# Design review: a minibinder against a Segniliparus FMN reductase-like protein

The binder covered a helical stretch of the target, rich in glycine and alanine, together with neighbouring loops. The target was the NADPH-dependent FMN reductase-like domain-containing protein from Segniliparus, and the 70-residue binder met it with two helices.

Target sequence: MTNVLVLVGSVRTGSVNRKLAQVAVEAAPEGVSVDIYPGLELLPHFNQDLEDNPPLPDEVVRFKDAVSGADAVLLVTPAYNGAPSAVLKNGIDWASRPYGDGPITNKPVAVIGAAYNPKGGPQSIGFAGAAASVAGGSVIEETVFASIGALPDGEPSGDPQIVEGVKAVLAALVGAAKG

Starting binder: SEEMEELEEELAFIMATEEEMMEVLAEQGKKLTGKEQAEHWEKRVKYVSKSFKMMKENVLEQMAEVAASQ

Co-folded model of the target and the binder:
Amino acid sequence: MTNVLVLVGSVRTGSVNRKLAQVAVEAAPEGVSVDIYPGLELLPHFNQDLEDNPPLPDEVVRFKDAVSGADAVLLVTPAYNGAPSAVLKNGIDWASRPYGDGPITNKPVAVIGAAYNPKGGPQSIGFAGAAASVAGGSVIEETVFASIGALPDGEPSGDPQIVEGVKAVLAALVGAAKG
Amino acid sequence: SEEMEELEEELAFIMATEEEMMEVLAEQGKKLTGKEQAEHWEKRVKYVSKSFKMMKENVLEQMAEVAASQ
Repeated sequence: MTNVLVLVGSVRTGSVNRKLAQVAVEAAPEGVSVDIYPGLELLPHFNQDLEDNPPLPDEVVRFKDAVSGADAVLLVTPAYNGAPSAVLKNGIDWASRPYGDGPITNKPVAVIGAAYNPKGGPQSIGFAGAAASVAGGSVIEETVFASIGALPDGEPSGDPQIVEGVKAVLAALVGAAKG
Repeated sequence: SEEMEELEEELAFIMATEEEMMEVLAEQGKKLTGKEQAEHWEKRVKYVSKSFKMMKENVLEQMAEVAASQ
């Protein structure tokens, strides 16, 4: 059983990025579990004092254990100011710790996202992947950008090209986890 | 124009961010050897380089569109 942990950078109810993450959950191939990490927004802001003065907050421990236990990670990012959300970046920051040896180290990672702006969306995806790479992850090139204005009724599940793209990303991500 | 100035600032930010991340990746690479160092170059450095290339090209394309519309 291959486990893919999904980190969603959007917290609002009705988020298209959360719906996109749900497409990945429902597209899980046989032998693969795809699970959205609950409560990413509950992580304290990264603070090295917390790391230097154990014990770590319970929320941080649970998160790092989830990343460590996952075979691969799927990042789902909005484009806030052309960049990943603060929530997602904070998750990446905690997953990178301790520096050079965090639970994301050598973990296969993929990045997908949804946004209105067709330039800002791919930029945010690129920034998230770059951050994950610097954090030590092994980020694959396969990705999906969903232009929100082009989605049927705002639903990524209703766009066959998005659904097939997500399946392809998952296949590549699982392949990287098995290699 | 205001639109062009915003794009120029965005490009400068992207270029500065790229420079910083490449310096970090270079330092990380110095601490690795053998197969791990090769993977660092082929996966992490290559991904970051391609991502920033795409980001810069997207902004340059937008700047060209703005220039053509003025």

The covered surface ran from the target's Lys119 through Phe127, Ala130 and Val134 to a loop ending at Glu141, and took in Tyr99 and Asn106. Below, residues numbered up to 70 are the binder's, and higher numbers are the target's. Each round mutated the best design so far, called the parent. All structures and outcomes here are a model's predictions, unverified by experiment.

## Round 1: serine in place of Thr17, alanine in place of Val48

Thr17, on the first helix, grazed Phe127, while Val48, on the second, rested against Ala130. By the model's reckoning, the variant was a weaker binder than the parent. It could not be placed reliably on the target. Both mutations removed carbon from nonpolar contacts, which may have loosened the fit, but their effects were not separated.

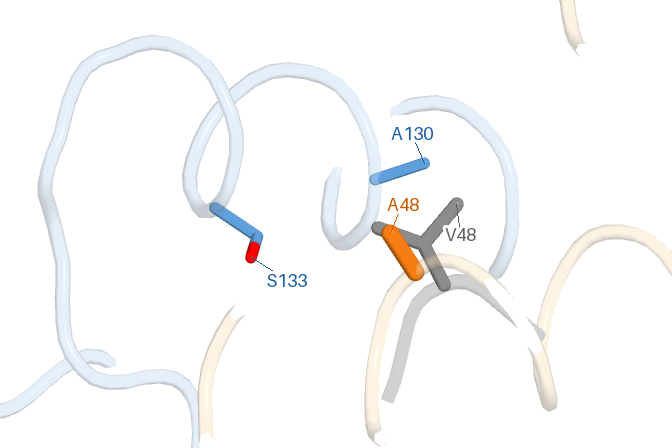
Alanine in place of Val48 near Ala130 and Ser133, with the old side chain gray, the new one orange and target residues blue. In every panel, a dashed line is a polar contact in that particular model; the description keeps to bonds found in a majority of the models.

## Round 2: arginine in place of Phe52, tyrosine in place of Gln62

On the second helix, Phe52 lay against Phe127 and Gln62 against Lys119. The model predicted impaired binding for this pair. The variant's position was uncertain. Trading an aromatic contact for a charge seemed the likelier cause, though the bulky tyrosine may have contributed.

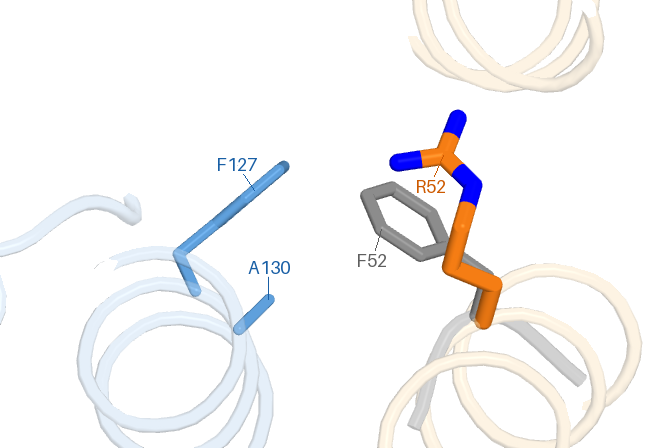
Arginine in place of Phe52, overlaid on the parent's pose, with Phe127 and Ala130.

## Round 3: proline in place of Lys50

Lys50, in the second helix, formed a salt bridge with Glu141. Set against the parent, the proline variant was predicted to bind worse. No dependable arrangement emerged. Proline lacks both the positive charge and the backbone NH that a helix needs, and either loss could have mattered.

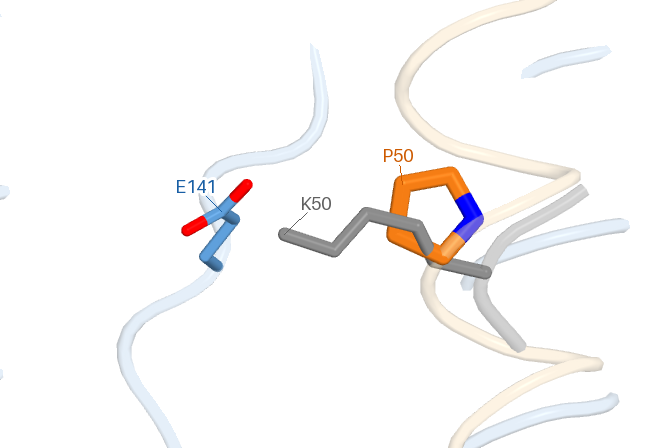
Proline in place of Lys50, with Glu141.

## Round 4: lysine in place of Val48

Val48 covered the small methyl side chain of Ala130. With lysine there, the interface was expected to become weaker. The model found no convincing placement. A long, charged side chain was probably hard to accommodate on this nonpolar patch.

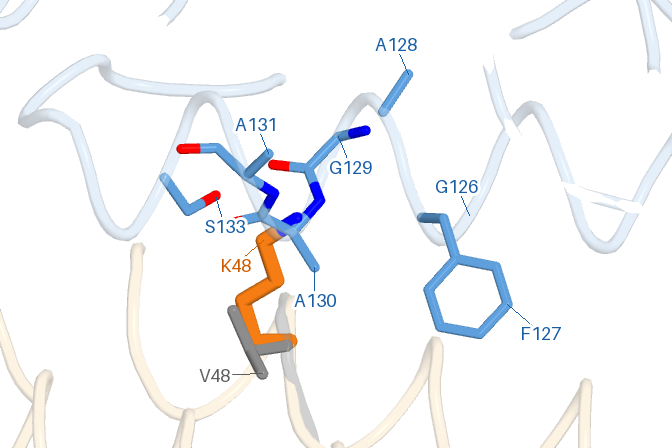
Lysine in place of Val48, overlaid on the parent's pose, with the target's Gly126 to Ala131 and Ser133.

## Round 5: phenylalanine in place of Tyr47

Tyr47, on the second helix, lay across Gly129, Val139 and Ile140. The model rated the phenylalanine variant a weaker binder than the parent. Its pose was unresolved. Only the hydroxyl had been removed, which suggested that this group mattered, although it had no identified hydrogen bond to explain why.

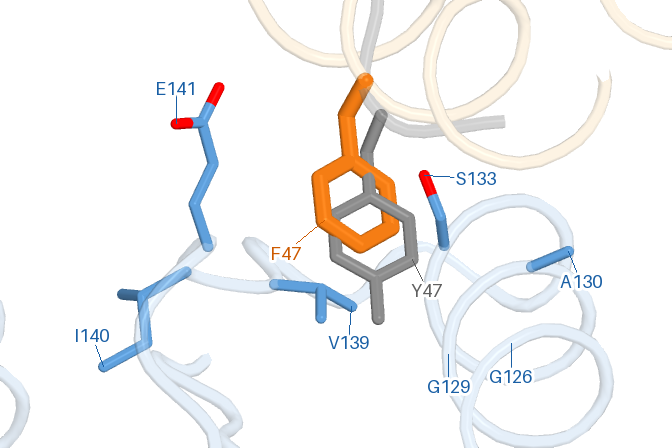
Phenylalanine in place of Tyr47, with Gly129, Val139, Ile140 and nearby target residues.

## Round 6: threonine in place of Val24, arginine in place of Lys50

Val24, on the first helix, touched Val134, and Lys50 paired with Glu141. The prediction for the two mutations was improved binding, and the variant became the parent.

Thr24 kept the Val134 contact, while Arg50 kept the salt bridge and also lay against Glu141. His40 gained contact with Asn106 and a hydrogen bond to Ser138. Arg44 exchanged its hydrogen bonds to Asn106 and the Gly136 backbone for one to the Ser133 backbone. Arginine's broad charged group may have suited the glutamate better, but neither mutation was tested alone.

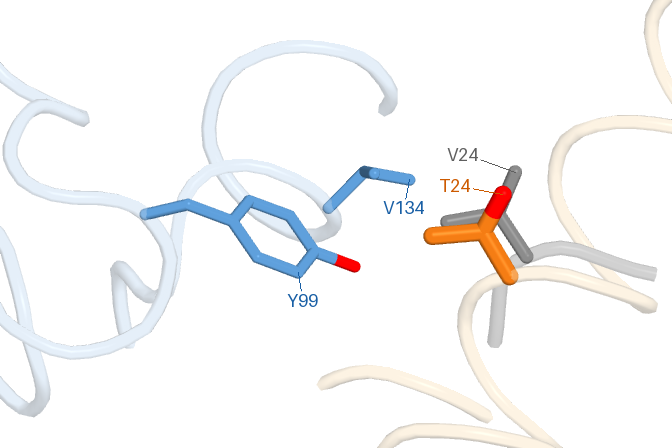
Threonine in place of Val24, with Tyr99 and Val134.

## Round 7: glutamine in place of Arg50, arginine in place of Asn58

Arg50 held the salt bridge to Glu141, and Asn58, farther along the helix, had been touching Lys119. Compared with the parent, this variant's predicted binding was far worse. It had no trustworthy pose. Glutamine removed a favorable charge pair and arginine put a positive charge near a lysine, so either could have been responsible.

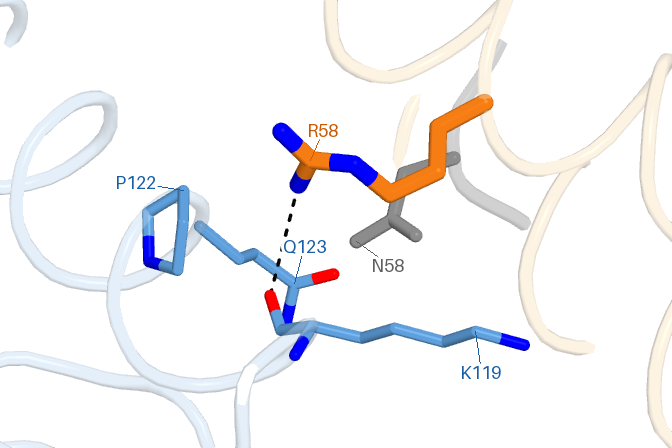
Arginine in place of Asn58, with Lys119, Pro122 and Gln123.

## Round 8: asparagine in place of Glu10

Glu10, early in the first helix, was hydrogen-bonded to Gln123. With asparagine, the interface was expected to become stronger, and this mutation was carried forward.

Asn10 preserved the hydrogen bond. Ile14 gained contact with Gln123, Thr17 with Phe127 and Met21 with Ala131, while the His40 bond to Ser138 and a Tyr47 contact with Ala130 were lost. The shorter, neutral side chain probably let the first helix settle closer.

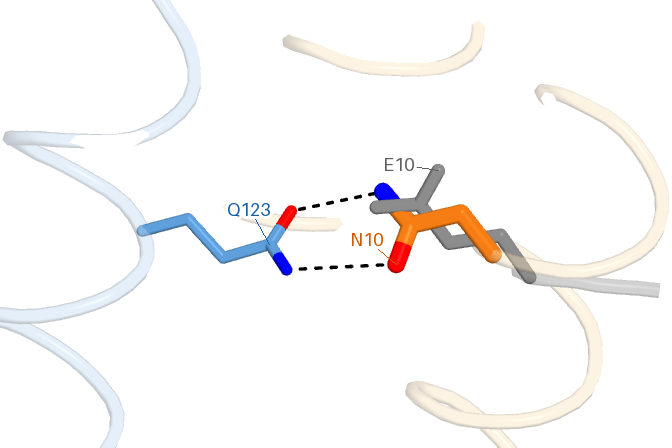
Asparagine in place of Glu10, with Gln123.

## Round 9: valine in place of Arg44

Arg44, on the second helix, hydrogen-bonded to Ser133 and lay along Ser133, Gly136 and Gly137. By the model's estimate, the valine variant was a much weaker binder than the parent. Its placement was uncertain. Valine probably could not span this glycine-rich loop, and its side chain offered no donor to the target's backbone.

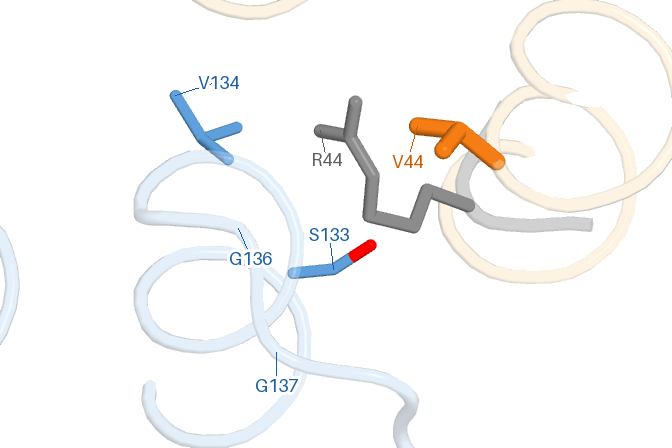
Valine in place of Arg44, overlaid on the parent's pose, with Ser133, Val134, Gly136 and Gly137.

## Round 10: threonine in place of Arg44

The parent's Arg44 reached the Ser133 backbone and the adjoining glycines. For threonine, the model predicted severely impaired binding. Again it settled on no reliable arrangement. A hydroxyl did not substitute for arginine, suggesting a need for reach or charge. Both valine and threonine also branch close to the backbone, which helices disfavor.

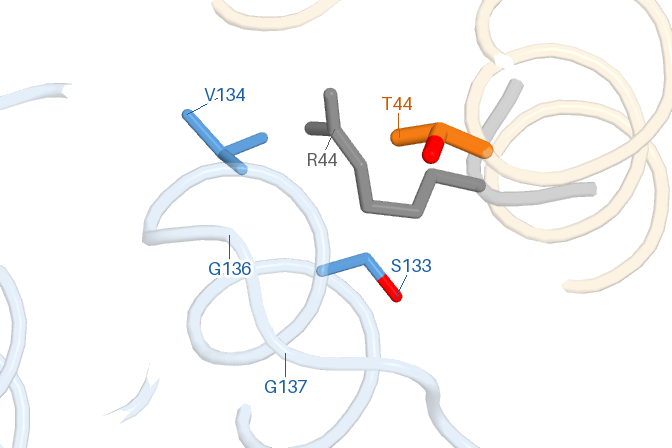
Threonine in place of Arg44, with Ser133, Val134, Gly136 and Gly137.

## Round 11: histidine in place of Tyr47, threonine in place of Met55

Tyr47 touched Gly129 and Val139 through Glu141, while Met55, two turns along, covered Gln123, Gly126 and Phe127. In the modelled comparison with the parent, binding was judged far worse. The variant could not be positioned with confidence. Both replacements were smaller and more polar, probably leaving less surface buried, though this round could not divide the blame.

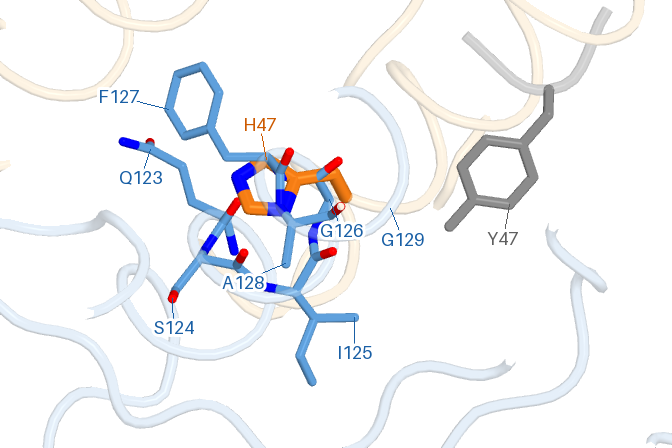
Histidine in place of Tyr47, overlaid on the parent's pose, with the target's Gln123 to Gly129.

## Round 12: phenylalanine in place of Met21

Met21, on the first helix, nestled against Ala130, Ala131 and Val134. With phenylalanine, the interface was predicted to become weaker. The ring touched the same residues and His40 regained its bond to Ser138, but Ile14 lost Gln123. A rigid ring may have nudged the helix away where flexible methionine had conformed to the surface.

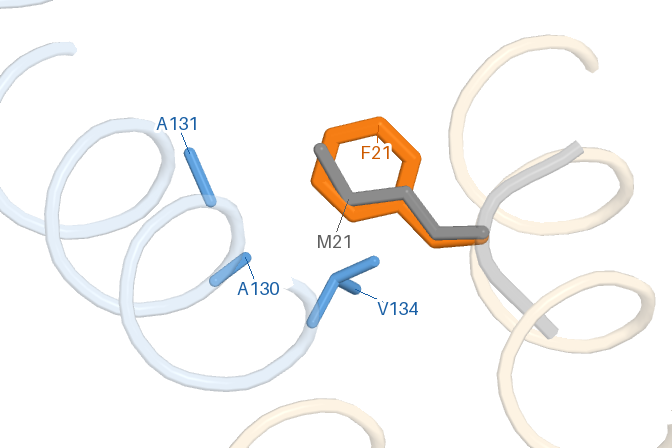
Phenylalanine in place of Met21, with Ala130, Ala131 and Val134.

## Round 13: histidine in place of Met21, glutamine in place of His40

Met21 covered the two alanines and Val134, and His40, on the second helix, leaned on Asn106. The model reckoned this variant a far weaker binder than the parent. His21 retained only Val134, and Gln40 merely brushed Asn106 and Ser138. A polar ring probably suited the alanine patch poorly, but the change at position 40 may have shared the cost.

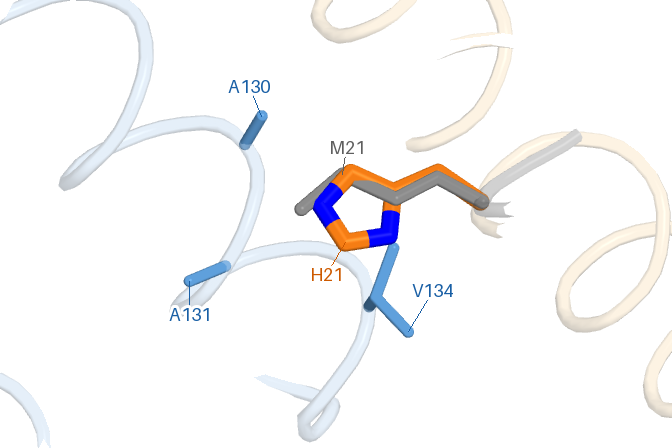
Histidine in place of Met21, with Ala130, Ala131 and Val134.

## Round 14: glutamate in place of Tyr47

Tyr47 bridged Gly129 on the target's helix and the loop from Val139 to Glu141. The prediction for glutamate was greatly impaired binding. No credible pose was found. The mutation removed the ring and put a negative charge near Glu141, both plausible costs. With the phenylalanine result, this suggested that the site favored the whole tyrosine side chain.

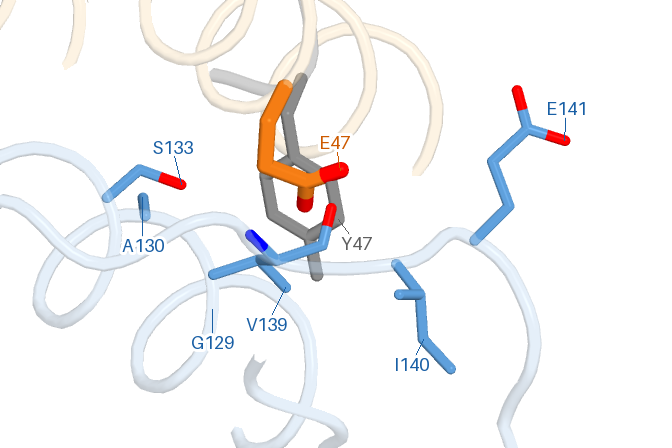
Glutamate in place of Tyr47, with Gly129, Val139, Ile140, Glu141 and nearby target residues.

## Round 15: threonine in place of Met55

Met55 stretched over Gln123, Gly126 and Phe127. Weighed against the parent, the threonine variant was predicted to bind far worse. Its position remained unresolved. Short, polar threonine probably could not fill the space above the glycine. This mutation alone could therefore have accounted for round 11, leaving the effect of His47 unknown.

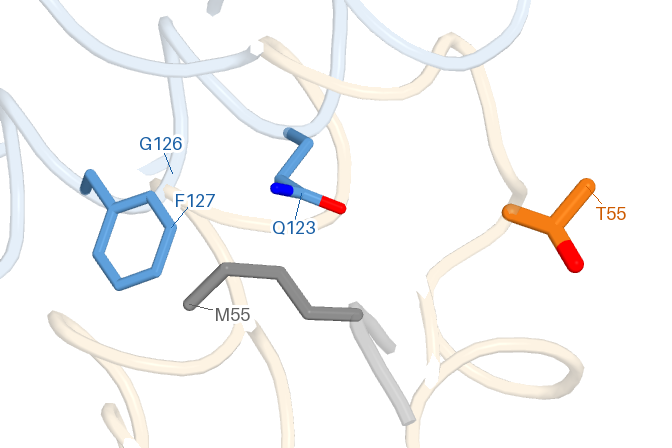
Threonine in place of Met55, overlaid on the parent's pose, with Gln123, Gly126 and Phe127.

## Round 16: alanine in place of Gln62

Gln62 met Lys119 at the edge of the interface. With alanine, the interface was expected to be about as strong as before, and the parent was retained. Ala62 still touched Lys119, so the glutamine's amide apparently added little.

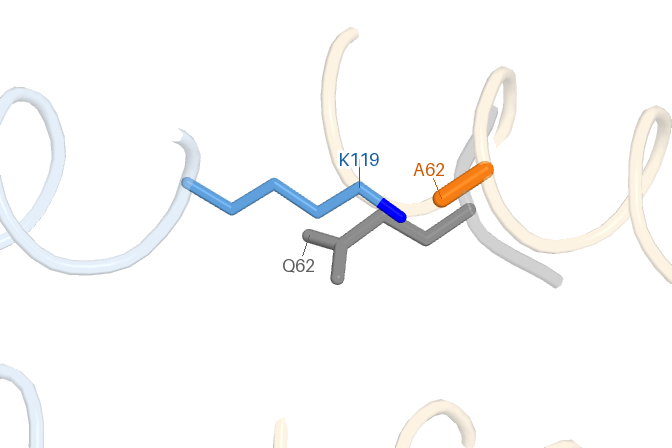
Alanine in place of Gln62, with Lys119.

## Round 17: alanine in place of Ser51

Ser51, on the second helix, hydrogen-bonded to the Gly126 backbone. By the model's reckoning, the alanine variant was a stronger binder than the parent, and it was carried forward.

Ala51 only skimmed Gly126, while Tyr47 regained contact with Ala130. Alanine favors helices and avoids burying a hydroxyl, which may have outweighed the lost hydrogen bond.

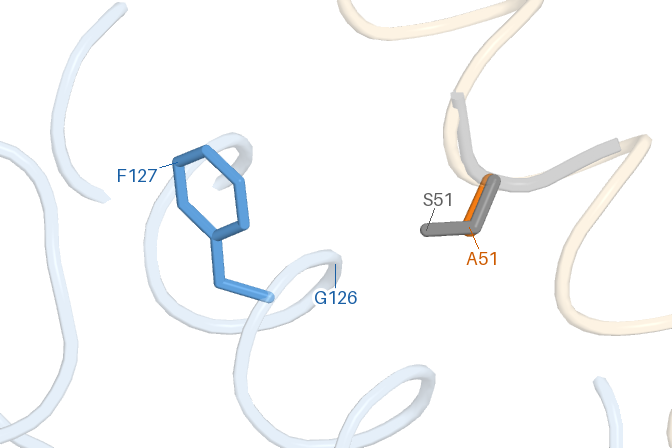
Alanine in place of Ser51, with Gly126 and Phe127.

## Round 18: lysine in place of Glu5, alanine in place of Lys46

Neither Glu5, on the first helix, nor Lys46, on the second, made lasting contact with the target. For this pair, the model predicted severely impaired binding.

The replacements made no steady contact either. His40 lost Asn106, Phe52 lost Ala130 and Arg44 lost its bond to the Ser133 backbone, while Arg44 gained a bond to Asn106 and Ala51 settled against Gly126. The contacts did not explain how these two mutations caused so large a drop.

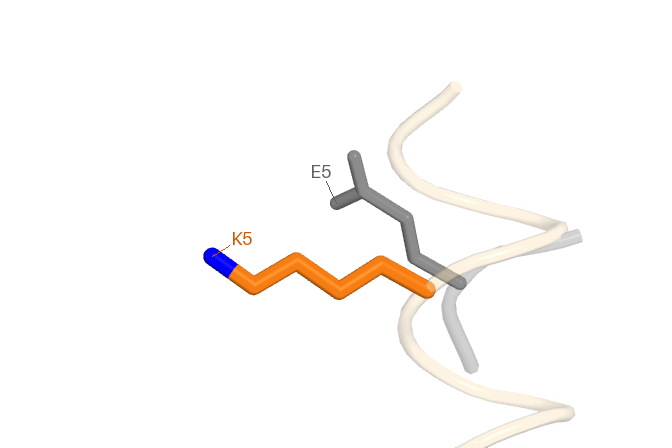
Lysine in place of Glu5, with no target residue close enough to be drawn.

## The final design

The best design came from round 17 and carried Asn10, Thr24, Arg50 and Ala51. It was predicted to bind far better than the start, with a confidently modelled interface.

Final binder: SEEMEELEENLAFIMATEEEMMETLAEQGKKLTGKEQAEHWEKRVKYVSRAFKMMKENVLEQMAEVAASQ

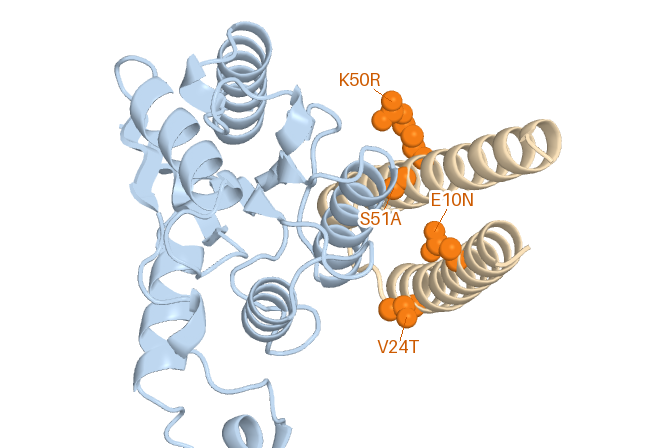
The final complex, with the target pale blue, the binder pale orange and side chains that differ from the start as orange spheres.

## What the target wanted

The predictions favored flexible or compact nonpolar side chains over the target's glycines and alanines: Met21 against Ala130, Ala131 and Val134, Met55 over Gly126 and Phe127, and alanine at position 51. Val48 and Phe52 completed this core, with Phe13 and Thr17 against Phe127 and Thr24 and Leu25 against Val134.

Around the core, the model favored a long hydrogen-bond donor, Arg44, at the Ser133 backbone, and tyrosine specifically at position 47. It also preferred a short, neutral amide at position 10 for Gln123 and a positive charge at position 50 for Glu141, although the evidence for arginine over lysine came from a paired mutation. Gln28, bonded to Tyr99 and the Val134 backbone, went untested. Position 62 tolerated alanine.

The predictions argued against charges in the core, rings at position 21, short branched residues at 44 and 55, and proline within the second helix. They also cautioned against assuming that residues outside the interface, such as Glu5 and Lys46, were free to change.